# Side-chain swaps in a minibinder against ENY2

The target was the transcription and mRNA export factor ENY2 from Rhabditida.

Target sequence: MSTSGQPVTKAALERRFIESGEGDRMKELLLQRLRETGWVEEVENMCRNVIQTKGIEQVTLEEVVAEVKGQARRAVPDEVKRELMQNIRTFLQQESGIADL

Starting binder: PSRRSRFVRRFVELKDEFVDEAEEIADDDDDDDDEEIIRYASIFFRKMVRLYKEAKEEGEDEEELEEALKILYLFLVFLILFLFMRRERRRR

In silico complex, binder last:
Amino acid sequence: MSTSGQPVTKAALERRFIESGEGDRMKELLLQRLRETGWVEEVENMCRNVIQTKGIEQVTLEEVVAEVKGQARRAVPDEVKRELMQNIRTFLQQESGIADL
Amino acid sequence: PSRRSRFVRRFVELKDEFVDEAEEIADDDDDDDDEEIIRYASIFFRKMVRLYKEAKEEGEDEEELEEALKILYLFLVFLILFLFMRRERRRR
């Protein structure tokens, strides 16, 4: 009845993700892909418009985030979302599959 | 000194400091969500705006002012992206 095969918890996955440095690598890859697709420029223009409209001396960070956040989320290409999820899936498979090597 | 002045380099340093601090805050989150990160980012945003204003008063080189604004916009892009990644983790 007792087994050693306990399912991997969310907390354990997060700890391994941080220890491996994969989280930092994923952030760099995502930024690179978003820059290549033009998302960074598009969001930059959204931020520029908000700041120019309200004035850089008057605008608050909260106002910029509130106005840009929804537009930026919709602007993320589905292929980039899939690519990120695929890299996460590949990392998880490597954690479980590396035991033979 | 180059085409990228000391004040632009200071902008980049502020952005890198924010990224490091935001990652520490995110790792230490219990039930805090984005509020603490946004509060910390507001401090850095105001510092960047203040540096921009000081550069404008001291220098009138439009190219340097425009580069500083681009760094500010990239800081905002990084912040928005960081918030998206935290929200995805919480949603599962």

All structures and binding effects described here were predicted by computer, not measured in a laboratory.

## 1. Position 84

The swap was F to W at position 84, in the binder's third helix, where F84 lay against target A72 and R73. It produced a predicted gain in binding and joined the running best. W84 kept R73 and reached target V76 and L84, so the broader ring probably covered more nonpolar surface.

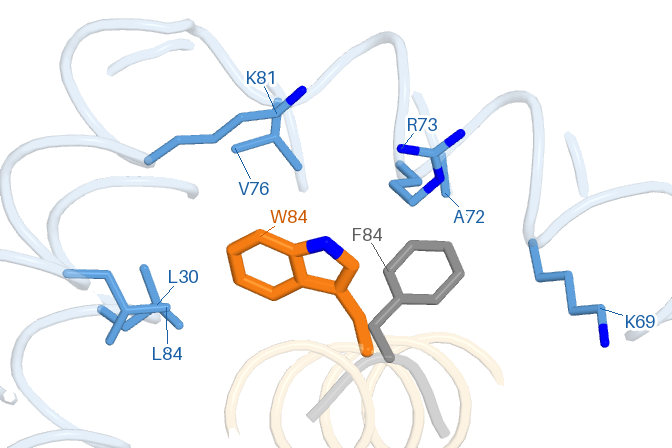
F to W at position 84 near target R73, V76 and L84, with the old side chain gray, the new one orange and target residues blue. In every panel, a dashed line is a polar contact in that particular model; the text goes by what most predictions agree on, which may be fewer bonds.

## 2. Position 41

A41, in the second helix, only grazed target L61 and was changed to I. Predicted binding got worse. I41 did rest against L61, but its branched side chain may have crowded the site or suited the helix less well.

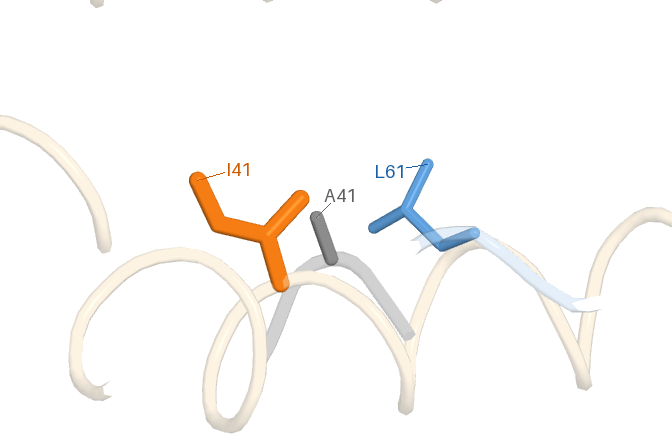
A to I at position 41, with target L61.

## 3. Positions 76 and 81

This variant combined L to M at position 76 with L to V at position 81. L76 had touched target C47 and V64, and L81 target L34 and W39. The binder was predicted to underperform the running best. M76 added target I51 and L61, while V81 traded L34 for L30. Wider contact did not ensure a better fit, though neither swap could be blamed individually.

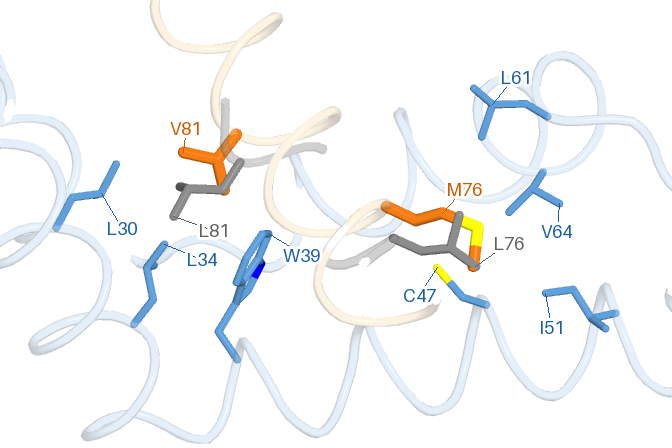
L to M at position 76 and L to V at position 81, with target L30, L34, W39, C47, I51, L61 and V64.

## 4. Position 53

K53, in the second helix beside target E57, was changed to R. The modelled complex bound about as tightly as the running best. R53 formed a salt bridge with E57, but lysine had already supplied positive charge, perhaps leaving little to gain.

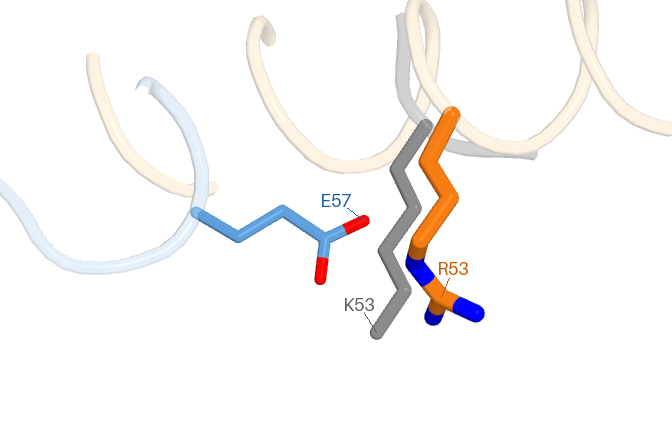
K to R at position 53, with target E57.

## 5. Positions 41, 73 and 81

The swaps were A to I at position 41, Y to W at position 73 and L to V at position 81. A41 had grazed target L61, Y73 had met target E44, R48 and I51, and L81 target L34 and W39. Together they sharply reduced predicted affinity. The binder could not be placed reliably, leaving the cause unclear, although I41 had already been unfavorable alone.

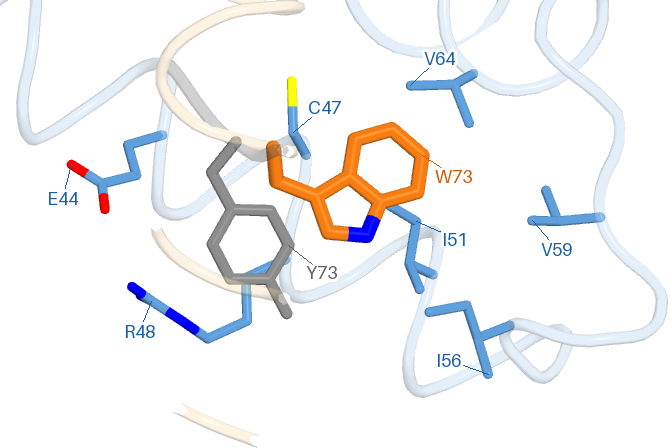
Y to W at position 73, overlaid on the earlier pose near target E44, R48 and I51.

## 6. Position 38

I38, in the second helix against target E62, was changed to N. Compared with the running best, this produced looser predicted binding. N38 merely brushed target L61, and binder R89 lost its salt bridge to target E14. A short polar side chain probably could not replace isoleucine's nonpolar surface.

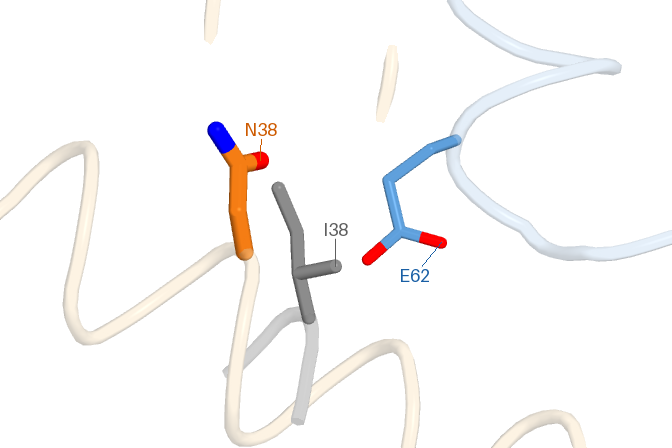
I to N at position 38, with target E62.

## 7. Position 53

Next came K to P at position 53, replacing the lysine beside target E57. It produced a loss in predicted binding. P53 hardly reached E57. Proline carries no charge and disrupts helical hydrogen bonding, and either could have contributed.

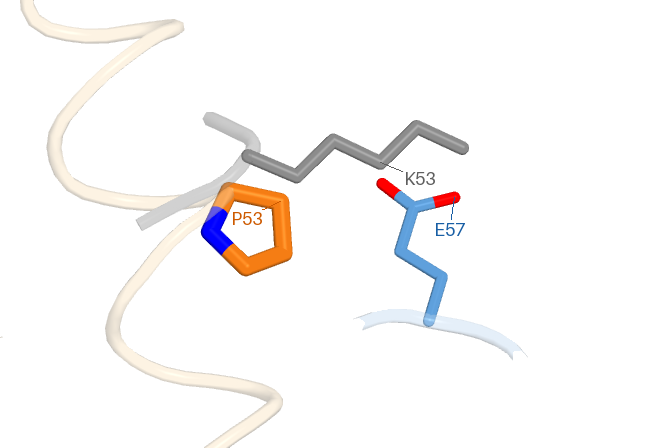
K to P at position 53, with target E57.

## 8. Position 38

I38, the neighbor of target E62, was changed to L. Predicted binding stayed about where it was. L38 settled against target V65 instead, suggesting that nonpolar bulk mattered more here than exact shape.

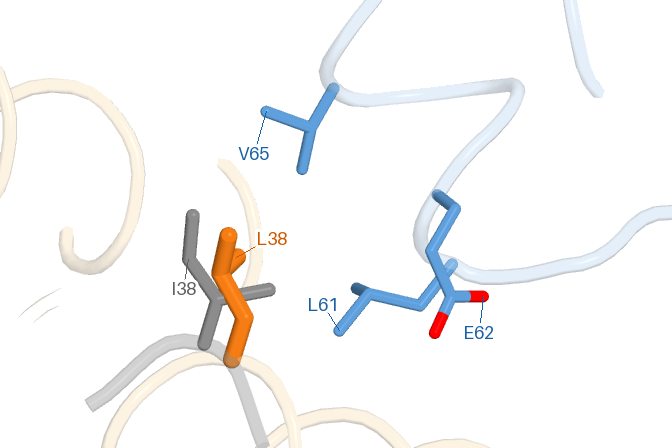
I to L at position 38, with target L61, E62 and V65.

## 9. Position 72

L72, in the third helix and only lightly touching target I56, was changed to D. The binder was predicted to fall far short of the running best, and no reliable complex emerged. A charge in these nonpolar surroundings may have disturbed the interface or the binder's own fold.

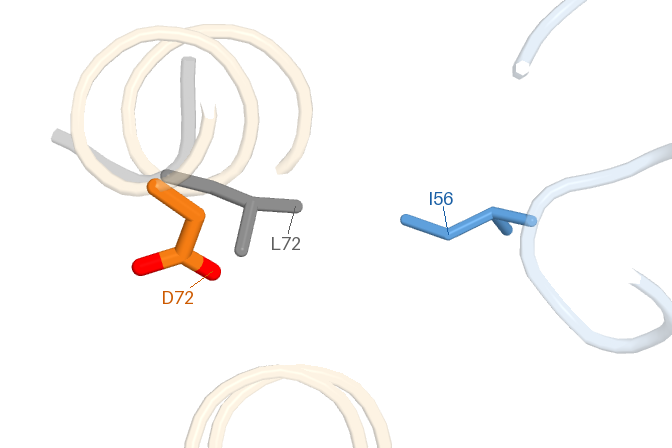
L to D at position 72, overlaid on the earlier pose with target I56.

## 10. Positions 69, 76 and 89

The swaps were L to I at position 69, L to F at position 76 and R to P at position 89. L69 had skimmed target I56, L76 had met target C47 and V64, and R89 had paired with target E14. The modelled complex bound much less tightly. I69 still skimmed I56, F76 added target L61, and P89 made no lasting contact. Ring crowding or a proline-distorted helix were plausible but untested causes.

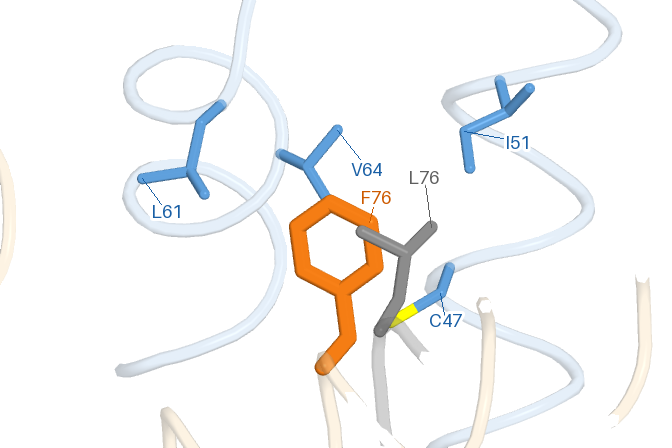
L to F at position 76, with target C47, I51, L61 and V64.

## 11. Position 89

R89, late in the third helix and salt-bridged to target E14, was changed to Y. The swap was roughly neutral for predicted affinity. Y89 lay against target K10, E14 and I88, so ring contacts may have offset the lost charge pair.

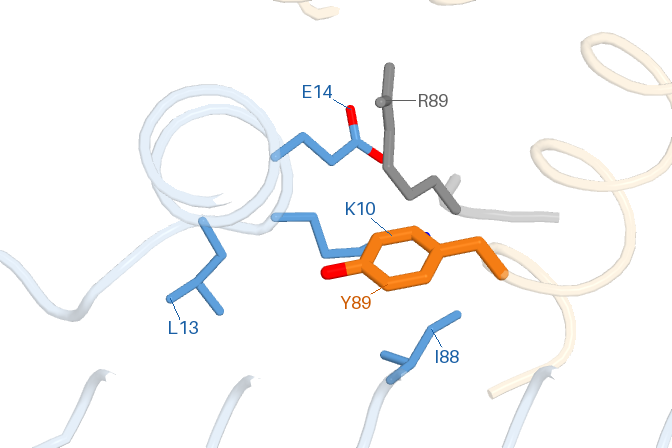
R to Y at position 89, with target K10, L13, E14 and I88.

## 12. Position 1

P1, at the binder's tip without lasting target contact, was changed to S. This produced essentially equivalent predicted binding. S1 also stayed clear of the target, which probably explained the indifference.

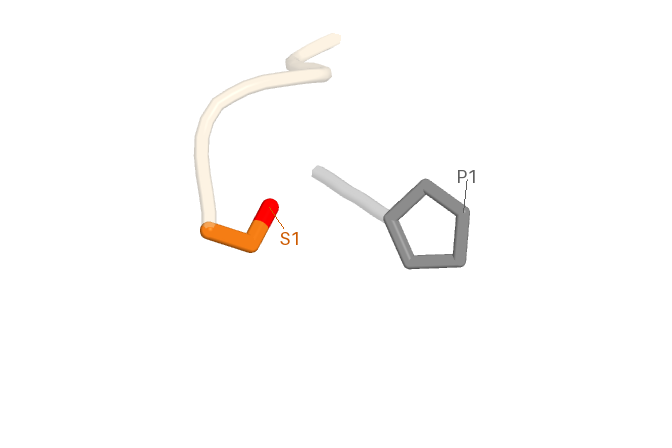
P to S at position 1, with the old binder overlaid on the new pose and no target residue nearby.

## 13. Positions 84, 85 and 92

The swaps were W to L at position 84, M to E at position 85 and R to Q at position 92. W84 had touched target R73, V76 and L84, M85 had met target L30, and R92 had brushed target K10, M85, I88 and L92. There was little net change in predicted binding. The new leucine met target K69, A72 and R73, the glutamate target K27, and the glutamine target M85. Gains and losses may have cancelled.

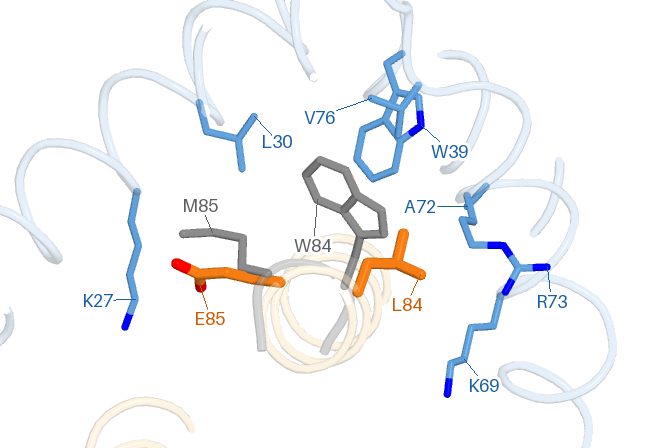
W to L at position 84 and M to E at position 85, with target K27, L30, K69, A72, R73 and V76.

## 14. Position 26

A26, a loop residue without stable target contact, was changed to H. Predicted binding held about level. H26 found no lasting partner either. Binder R89 lost its salt bridge to target E14, again suggesting that this pair was dispensable.

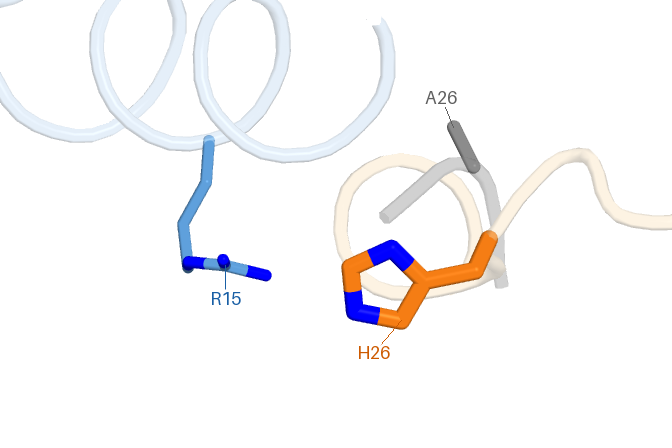
A to H at position 26, with the old binder overlaid on the new pose near target R15.

## 15. Positions 21, 81 and 92

The swaps were E to T at position 21, L to A at position 81 and R to Q at position 92. E21, in the first helix, had no lasting target contact, L81 touched target L34 and W39, and R92 skimmed the surface around target M85. The binder was predicted to outbind the running best, and all three swaps were kept.

T21 remained unengaged, A81 retained W39, and Q92 rested on target M85. Binder V77 gained target V40, and binder I80 gained W39. The small alanine may have let the helix settle closer, but its contribution was not isolated.

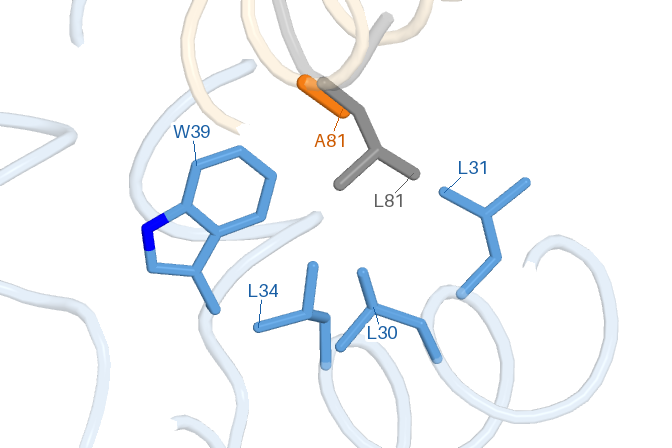
L to A at position 81, with target L30, L31, L34 and W39.

## 16. Positions 80, 87 and 90

The swaps were I to Y at position 80, R to F at position 87 and R to G at position 90. I80 had nestled against target W39, V43 and V68, R87 had lain beside the like-charged target R73, and R90 had no lasting partner. The variant was predicted to bind far less tightly and could not be positioned reliably. Tyrosine might have overfilled the nonpolar site, though the other swaps could also have been responsible.

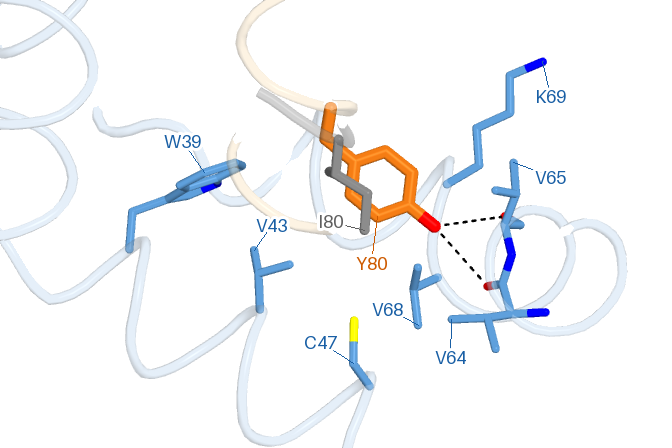
I to Y at position 80, with target W39, V43, V64 and V68.

## 17. Positions 1 and 74

P to S at position 1 was paired with L to G at position 74, in the third helix. Neither old residue had stable target contact. The pair enhanced predicted affinity and was carried forward.

Neither new residue engaged the target, but binder F78 now reached target L31, and binder E88 target L84. The earlier neutrality of S1 pointed tentatively to G74, perhaps through a shift in the helix, but the contacts did not establish a mechanism.

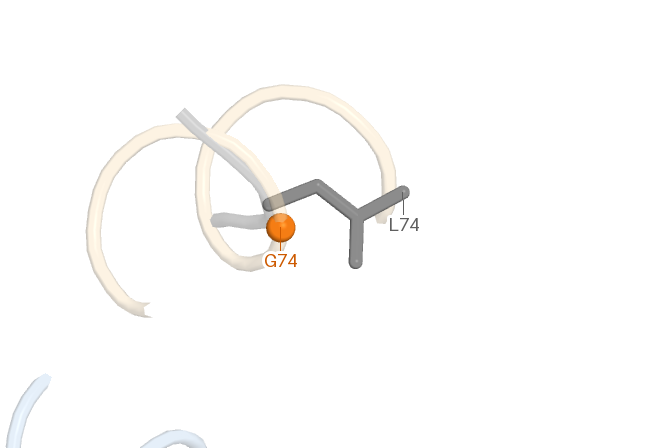
L to G at position 74, with no target residue close enough to draw.

## 18. Positions 34, 69 and 72

The swaps were D to N at position 34 and L to F at positions 69 and 72. D34, in the second helix, had no lasting partner, while L69 grazed target I56 and L72 grazed target I51 and I56. The combination produced looser predicted binding. N34 stayed unengaged, F69 met I56 and F72 met I51, but binder L76 lost target V64. The rings may have propped the helix away from the target.

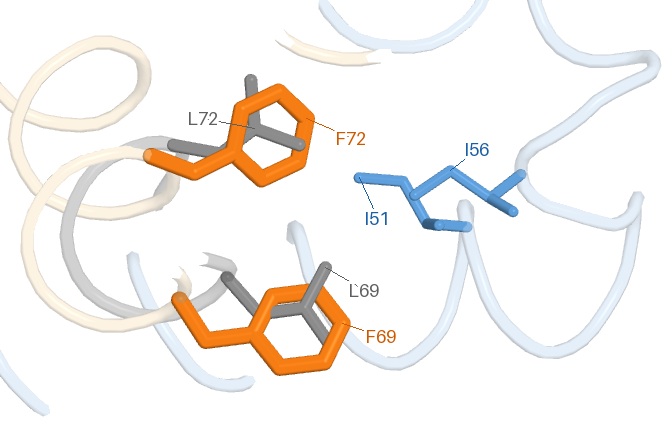
L to F at positions 69 and 72, with target I51 and I56.

## What the predictions favor

The best design was variant 17, with a confidently modelled interface and far better predicted binding than the start. It carried S1, T21, G74, A81, W84 and Q92.

Final binder: SSRRSRFVRRFVELKDEFVDTAEEIADDDDDDDDEEIIRYASIFFRKMVRLYKEAKEEGEDEEELEEALKILYGFLVFLIAFLWMRRERRRQ

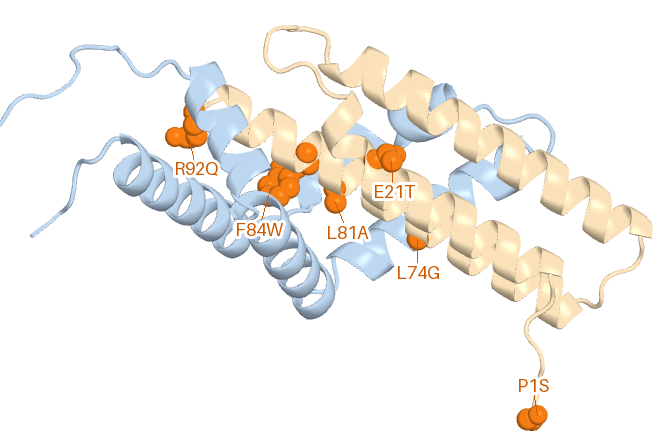
The final complex, with the target pale blue, the binder pale orange and changed side chains as orange spheres.

The predictions favored a largely nonpolar face on the binder's third helix. Y73 lay against target E44, R48 and I51, while aliphatic L76, V77 and I80 covered target W39, V40, V43, C47, V64 and V68. Tryptophan beat phenylalanine at position 84, although leucine was tolerated alongside other swaps. Small residues at 74 and 81 succeeded in combinations.

On the second helix, F45, V49 and Y52 covered the target's I56 to L61 stretch. The predictions favored isoleucine or leucine at 38, alanine at 41, and lysine or arginine at 53, facing target E57. Positions 1, 26 and 89 tolerated some change.

Swaps to avoid were asparagine at 38, isoleucine at 41, proline at 53 and especially aspartate at 72. Larger aromatic rings at 69, 72, 73, 76 and 80 also warranted caution, though they were tested only in combinations.